Q: What surface does this minibinder cover?

A: A largely hydrophobic β-sheet face and its neighbouring loops, on a lipocalin-like domain-containing protein from an Acidobacteriota bacterium. All structures and outcomes here are computed predictions, untested by experiment.

Q: The target sequence is: MRKYVFGACLVLAASAFGQGARSADPIFGRWMMDQTRSVNNRNGDHAKFPTQHVRILAPEAGGVRNTLADSPTSSPTYSYAAPFDGKDHPDSRTPGKDQTLAHWHLAPDLIVRLQKTDGKASEWVIYTVSSDGKTFTSISWAPSKPDLQDVQVFTRGN

The starting binder is: MKKVYVAPSYSFNPDESYFIVPTKKIKVILGDSAEEAAEIAKKNPDVEVIIVIVEKDVDIDEVVKKLKELLGDDYEVVVPPEFRK

This is the structural model for those sequences.
């Protein structure tokens, strides 16, 4: 069964390929939602999360692969890759829609994302990691209502 | 130490060149004015991270220089490696 652990040679090669400070950054990892600290207030209703979402951020070809699943045991809800170049790229999660994503990897512990819909900014996201490397936070809002935020808090998983 | 990150935008519509989003310890400033970013930083002493995203035609080195002059030693002004010359 160690052949599947040797599939981890791809992980080691990716780690070696990304040995620059940015690819080893603390924001990359497997993140398990802390439902008690997570609140979606985009609609002003302080909605809770009924399941423990899992988020995986991994370096990929000068950018990030961002994977979300609705629970630790479910298949991904989505997985997209995008470069850290601050440019609009088609959102692969919504093929055929006029939606784009731009990403800035500002620091080892900080990513900013801008979504546009029909060429117009529709959502900002901040991804950040605590100084101890153990807590990941996603904060998102619409430009017109920046005080109505979806705040998702995660702890680092295995 | 408090940080100011400066990066170019290739995504911004010119009509959306500047706004401020208060987050708990992070304030995002979109625009090209070092003076406005520095004023906001000084008025919000509980903010530890400021993000300045400027339009592509703005001279980032000039923004960084001005921010360092205006904010002094309390802030580290950083351009992410992907956007350095």
């Amino acid at each position: 069964m160690r052949k599947y652990v040797f599939g981890a040679c791809l992980v080691l090669a990716a780690s070696a390929f990304g040995q620059g400070a940015r690819s080893a950054d603390p924001i990359f990892g497997r993140w398990m939602m802390d439902q008690t600290r997570s609140v979606n207030n985009r609609n002003g209703d302080h909605a809770k999360f009924p399941t423990q979402h899992v988020r995986i951020l991994a370096p990929e070809a000068g950018g990030v692969r961002n994977t979300l699943a609705d629970s630790p045991t479910s298949s991904p809800t989505y997985s997209y890759a995008a470069p850290f170049d601050g440019k609009d790229h088609p959102d692969s999660r919504t093929p055929g829609k006029d939606q784009t994503l731009a990403h800035w990897h500002l620091a080892p512990d900080l990513i900013v994302r801008l979504q546009k819909t029909d060429g117009k900014a529709s959502e900002w996201v901040i991804y950040t990691v605590s100084s101890d490397g153990k807590t990941f936070t996603s904060i998102s809002w619409a430009p017109s209502k920046p005080d109505l935020q979806d705040v998702q808090v995660f702890t680092r998983g295995n | 130490m408090k940080k100011v990150y400066v990066a170019p935008s290739y995504s911004f519509n010119p009509d959306e060149s500047y706004f401020i989003v208060p987050t708990k310890k992070i304030k995002v400033i979109l625009g090209d004015s070092a003076e406005e970013a520095a004023e906001i930083a000084k008025k919000n002493p509980d903010v530890e991270v400021i993000i300045v995203i400027v339009e592509k035609d703005v001279d980032i080195d000039e923004v960084v220089k001005k921010l360092k002059e205006l904010l002094g030693d309390d802030y580290e002004v950083v351009v992410p490696p992907e956007f350095r010359k």

How do they meet?

A: Binder Y5 and I51 rest against target L106 and L110, while binder I53, F19 and V21 meet target W104, W124 and W141, respectively. Binder Y10 and S11 hydrogen-bond to loops alongside.

Q: Binder A7 grazes target W104 and L106, and binder E82 forms a salt bridge with target R22. Would A7->L/E82->P make the binder better?

A: Probably not; it looks worse, with no reliable placement on the target. Leucine may crowd the first strand, or proline may distort the last loop.

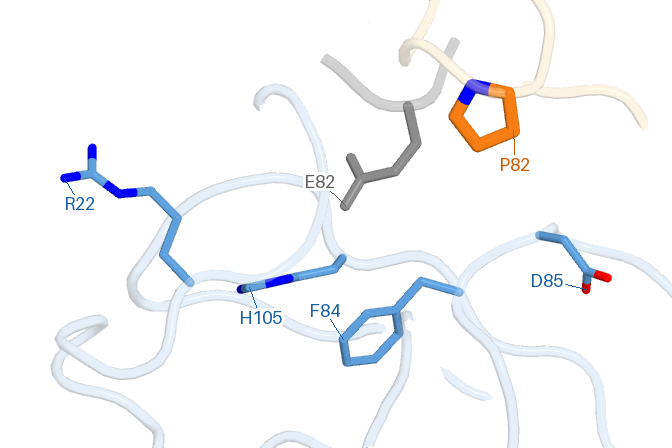
E82->P is shown near target R22, F84, D85 and H105, with the old side chain gray, the new one orange and target residues blue. Only one of the repeated predictions is pictured each time, with dashes for its possible hydrogen bonds; the text follows the consensus of the predictions, so the two can differ.

Q: Binder F19, in the second strand, leans on target W124. Would F19->M/E82->L, which also replaces the salt-bridging glutamate, raise or lower binding?

A: Neither; predicted binding is about the same, so the start remains the baseline. M19 has no lasting contact, while L82 meets target F84. The salt bridge seems dispensable here, unless the new packing compensates.

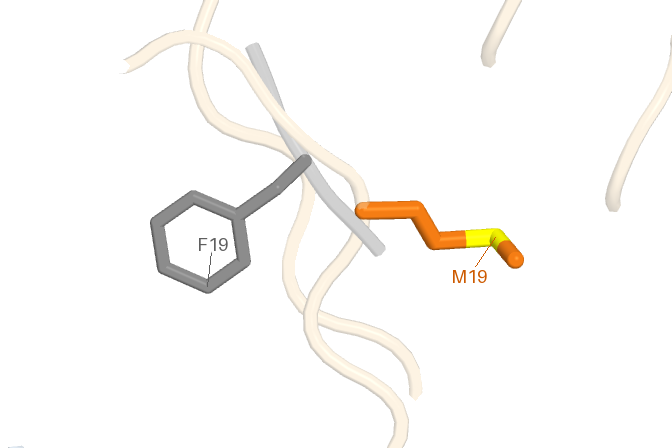
F19->M is shown with the old binder overlaid on the new pose.

Q: Binder P22, further along that strand, brushes target Q149. Might P22->K bind more poorly?

A: No; similar binding is expected, and the mutation is not kept. Lysine finds no steady partner, and binder V28 and I51 lose target I126 and L110, respectively, apparently at little cost.

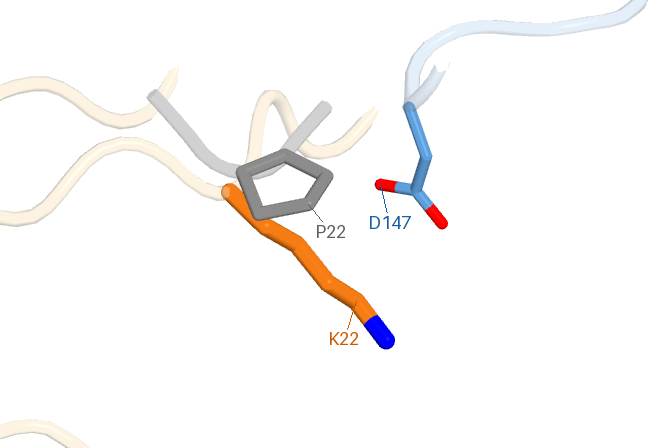
P22->K is shown near target D147.

Q: Binder S11 hydrogen-bonds to target D88 and, through its backbone, target K116. Binder I26, in the third strand, touches target I126 and T128. What does S11->D/I26->L do to complex formation?

A: It is predicted to be favoured, and this design becomes the baseline. D11 keeps the K116 bond and bonds to the backbone of target D88, L26 retains target I126, and binder E16 gains a bond to the backbone of target A121. These bonds may outweigh the repulsion between the aspartates and binder I51's lost contact with target L110.

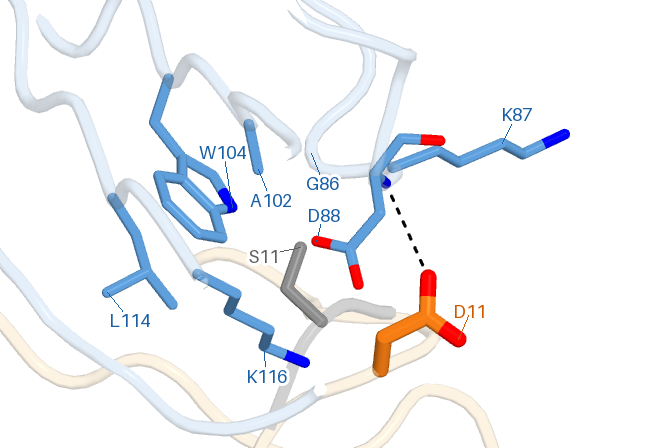
S11->D is shown near target G86, K87, D88 and K116.

Q: With D11 against target D88, binder F19 now touches target W124, P143 and P146. Would D11->Q/F19->L be an improvement?

A: Probably not; it looks far worse. Q11 keeps the K116 bond but only rests against target D88, and L19 merely skims target P146. Losing either the hydrogen bond or the broad aromatic surface could be responsible.

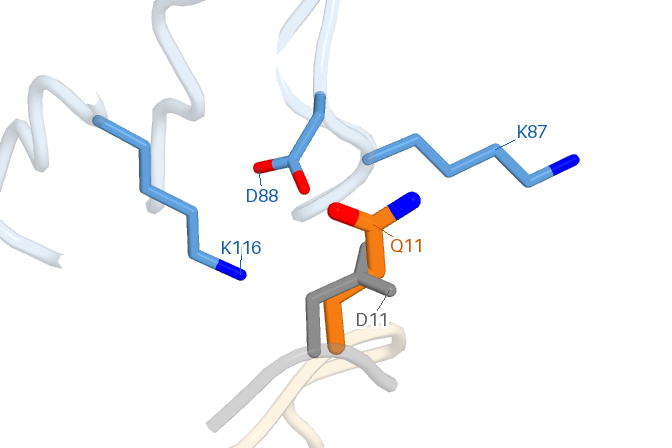
D11->Q is shown near target K87, D88 and K116.

Q: Would D11->W alone, replacing the residue bonded to target D88 and K116, raise or lower binding?

A: Lower it sharply, according to the prediction, which yields no dependable pose. The large indole probably fits poorly in this polar loop contact.

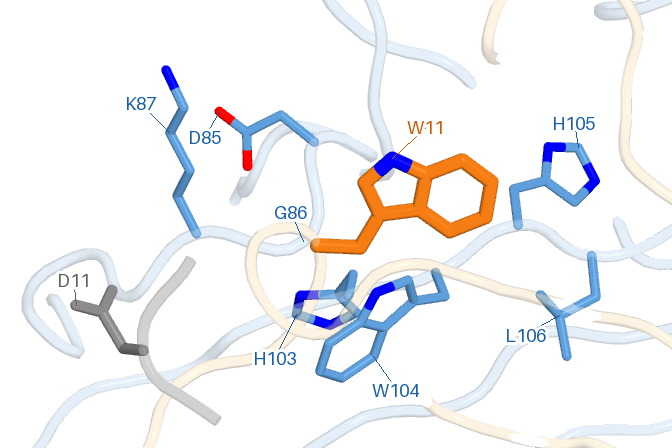
D11->W is overlaid on the earlier pose, near target D85, G86, K87 and W104.

Q: Might D11->S, restoring serine beside target D88 while keeping binder L26, bind more poorly?

A: Yes, poorer binding is expected. S11 hydrogen-bonds to target D88 and K116, but the binder shifts and its E16 loses target A121. This suggests that aspartate helps hold the baseline's particular pose.

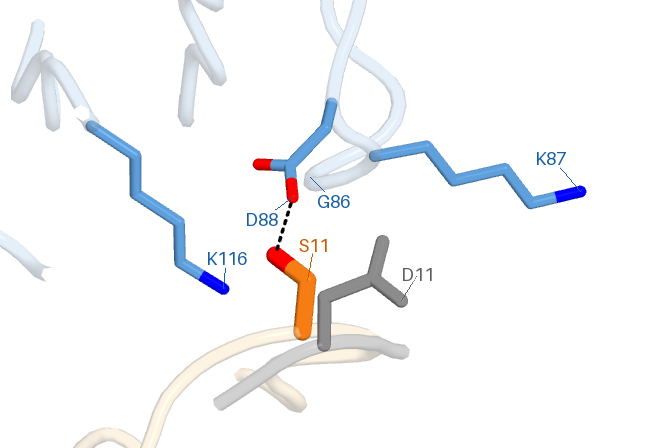
D11->S is shown near target G86, K87, D88 and K116.

Q: In the binder's loops, D11 bonds to target D88, F12 grazes target K116 and P80 sits on target L106. How does D11->F/F12->Y/P80->I affect complex formation?

A: It is predicted to be strongly disfavoured, with no trustworthy arrangement of the pair. A bulky ring at position 11 may again be the trouble, though the other mutations could contribute.

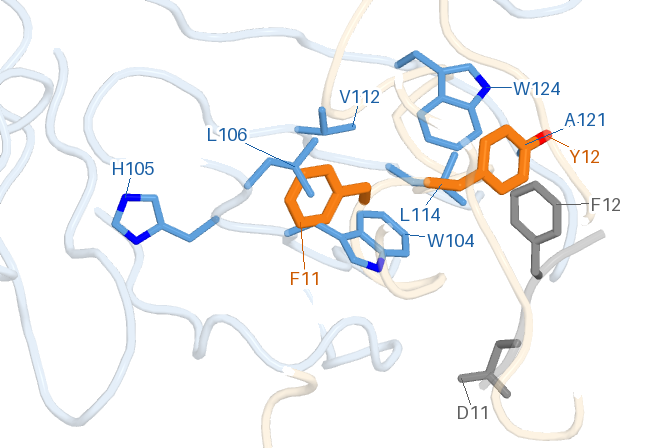
D11->F and F12->Y are overlaid on the earlier pose, near target W104, L114 and W124.

Q: Would D11->S/F12->L/P22->K make the binder better? It replaces the partner of target D88 and residues lightly touching target K116 and Q149.

A: Probably, yes, and by a wide margin; all three mutations enter the baseline. The binder shifts: S11 bonds to target G86, D88 and K116, L12 has no steady contact, and K22 lies against target I126 and T128, presumably using its hydrocarbon stem. Binder S9 gains target W104, and binder L26 and V28 reach target I139, though the E16 bond goes. Neither S11 nor K22 helps alone in the earlier designs, so the gain may come from L12 or from the combination reseating the binder.

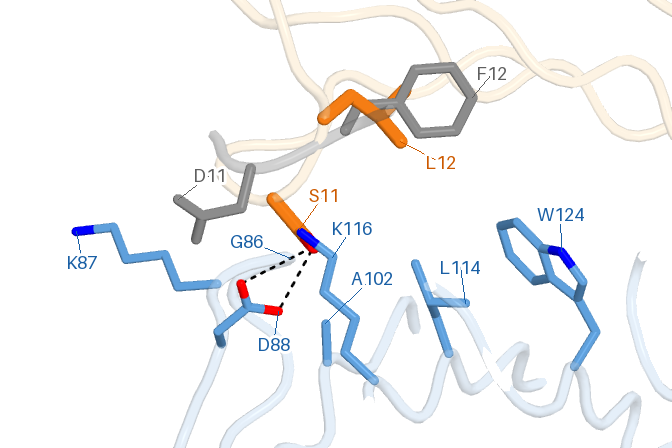
D11->S and F12->L are shown near target G86, D88, K116 and W124.

Q: Binder Y10 touches target G86 and K87, bonding backbone to backbone with G86. Would Y10->H raise or lower binding?

A: Raise it, the prediction says, and H10 is carried forward. It keeps the backbone bond and the K87 contact, while binder L26 moves from target I139 to V151. The smaller ring may fit more easily, but the contacts offer no clear explanation.

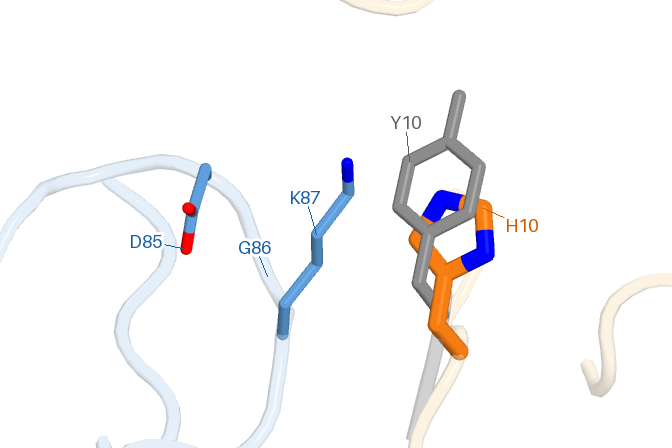
Y10->H is shown near target D85, G86 and K87.

Q: Binder Y18, in the second strand, rests on target W124, and binder P80 on target L106. Might Y18->V/P80->L bind more poorly?

A: Yes, much poorer binding is expected. L80 still touches target L106, but V18 loses hold of the target. Valine is probably too short to reach the tryptophan, and proline's rigidity may also be missed.

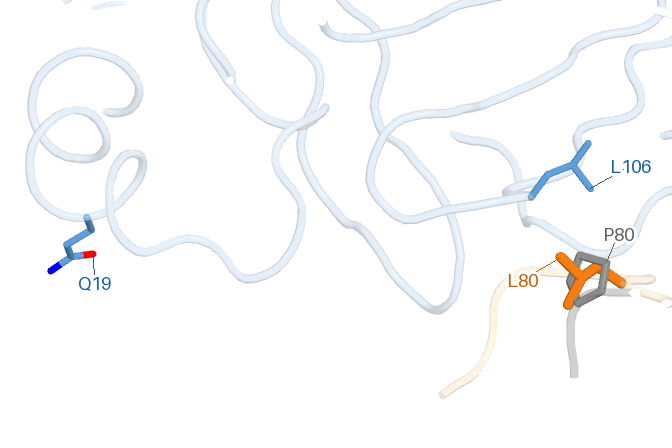
P80->L is shown near target Q19 and L106.

Q: Y18->F/P80->Y/E82->D changes those same residues and shortens the partner of target R22. What happens to complex formation?

A: It is predicted to be heavily disfavoured. Y80 meets target H105 and L106, bonding to the H105 backbone, but F18 and D82 have no stable partners. The binder moves, and although its F19 gains contacts, its I20, K22 and L26 lose target W141, T128 and V151, respectively. The local gains may come at the expense of the fit across the sheet.

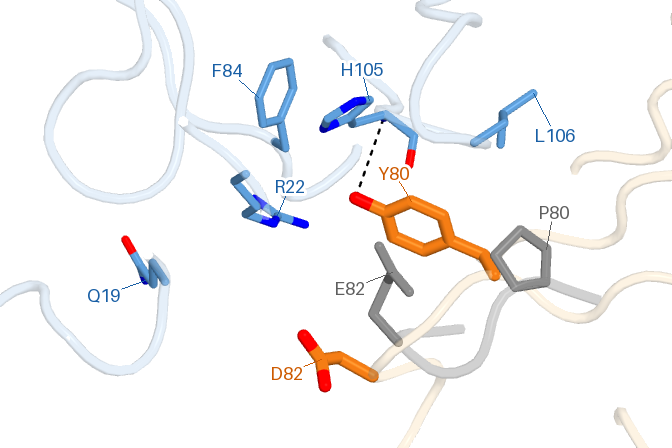
P80->Y and E82->D are shown near target R22, H105 and L106.

Q: Binder V28, in the third strand, touches target I139 and W141 and bonds through its backbone to target Q149. Binder I51, in the fourth, nestles among target L106, L110, V112 and I126. Would V28->S/I51->Y help?

A: Probably not; it looks far worse, and no convincing pose emerges. Serine likely gives up hydrophobic packing, while tyrosine may overfill the aliphatic patch.

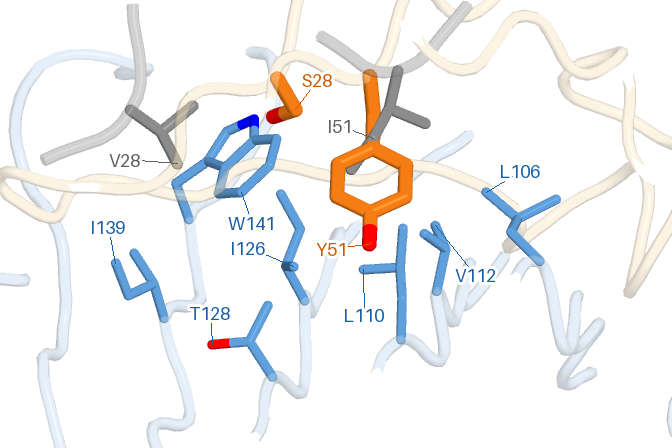
V28->S and I51->Y are overlaid on the earlier pose, near target L106, V112, I126, I139 and W141.

Q: Binder P8 bonds through its backbone to target W104, S9 leans on that tryptophan, and H10 pairs with target G86. Would P8->I/S9->V/H10->M raise or lower binding?

A: A steep drop is predicted, with the binder's placement uncertain. Swapping proline and serine for β-branched residues may reshape the segment that supplies those backbone bonds.

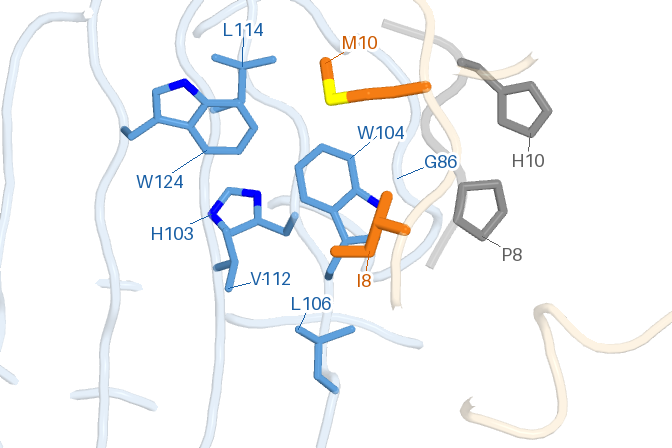
P8->I and H10->M are overlaid on the earlier pose, near target G86, W104 and L106.

Q: Binder V49, in the fourth strand, just reaches target L110, and binder E82 still pairs with target R22. Might V49->P/E82->A bind more poorly?

A: Yes, far poorer binding is expected. P49 still brushes target L110, A82 has no steady contact, and the binder shifts, its I20, K22 and L26 losing target W141, T128 and V151. Because an earlier design tolerates losing the salt bridge, the likelier cause is proline, which lacks the amide hydrogen used in strand pairing.

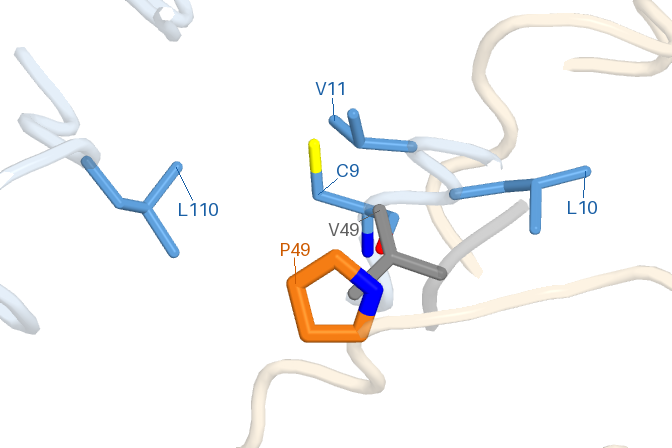
V49->P is shown near target C9, L10, V11 and L110.

Q: Which design comes out best overall?

A: The one carrying Y10->H/F12->L/P22->K/I26->L, with position 11 back to serine. It is predicted to be far better than the start, with a confidently modelled interface.

Its sequence is: MKKVYVAPSHSLNPDESYFIVKTKKLKVILGDSAEEAAEIAKKNPDVEVIIVIVEKDVDIDEVVKKLKELLGDDYEVVVPPEFRK

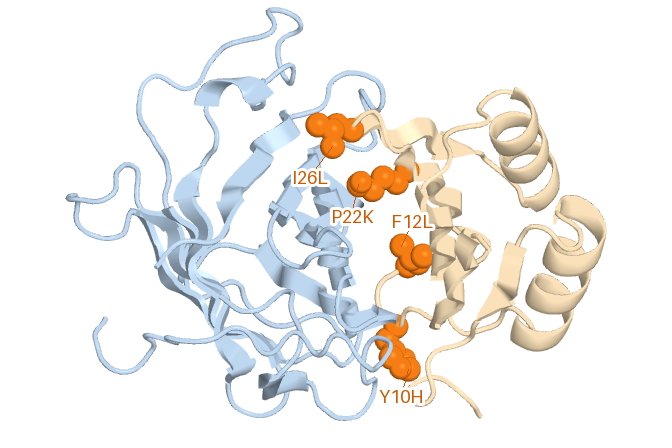
The whole final complex is shown with the target pale blue, the binder pale orange and side chains that differ from the start as orange spheres.

Q: What does this target want from a binder?

A: The predictions favour broad hydrophobic coverage of the sheet. Binder Y5, I51 and P80 cover the patch around target L106. Aliphatic L12 and I53 and aromatic Y18 meet target W124, aliphatic I20, V28 and L30 meet target W141, and the long side chains of K22 and L26 reach target T128 and V151.

At the edge, they favour backbone hydrogen bonds from binder P8, H10 and S11 to target W104, G86 and K116. Position 11 suits a small polar residue facing target D88, aspartate or serine depending on the pose. The salt bridge to target R22 appears less important.

They argue against bulk at binder position 11 and, less certainly because those mutations come in groups, against replacing Y18 or P80, a polar residue at 28, a large ring at 51, proline at 49 or β-branching at 8 and 9.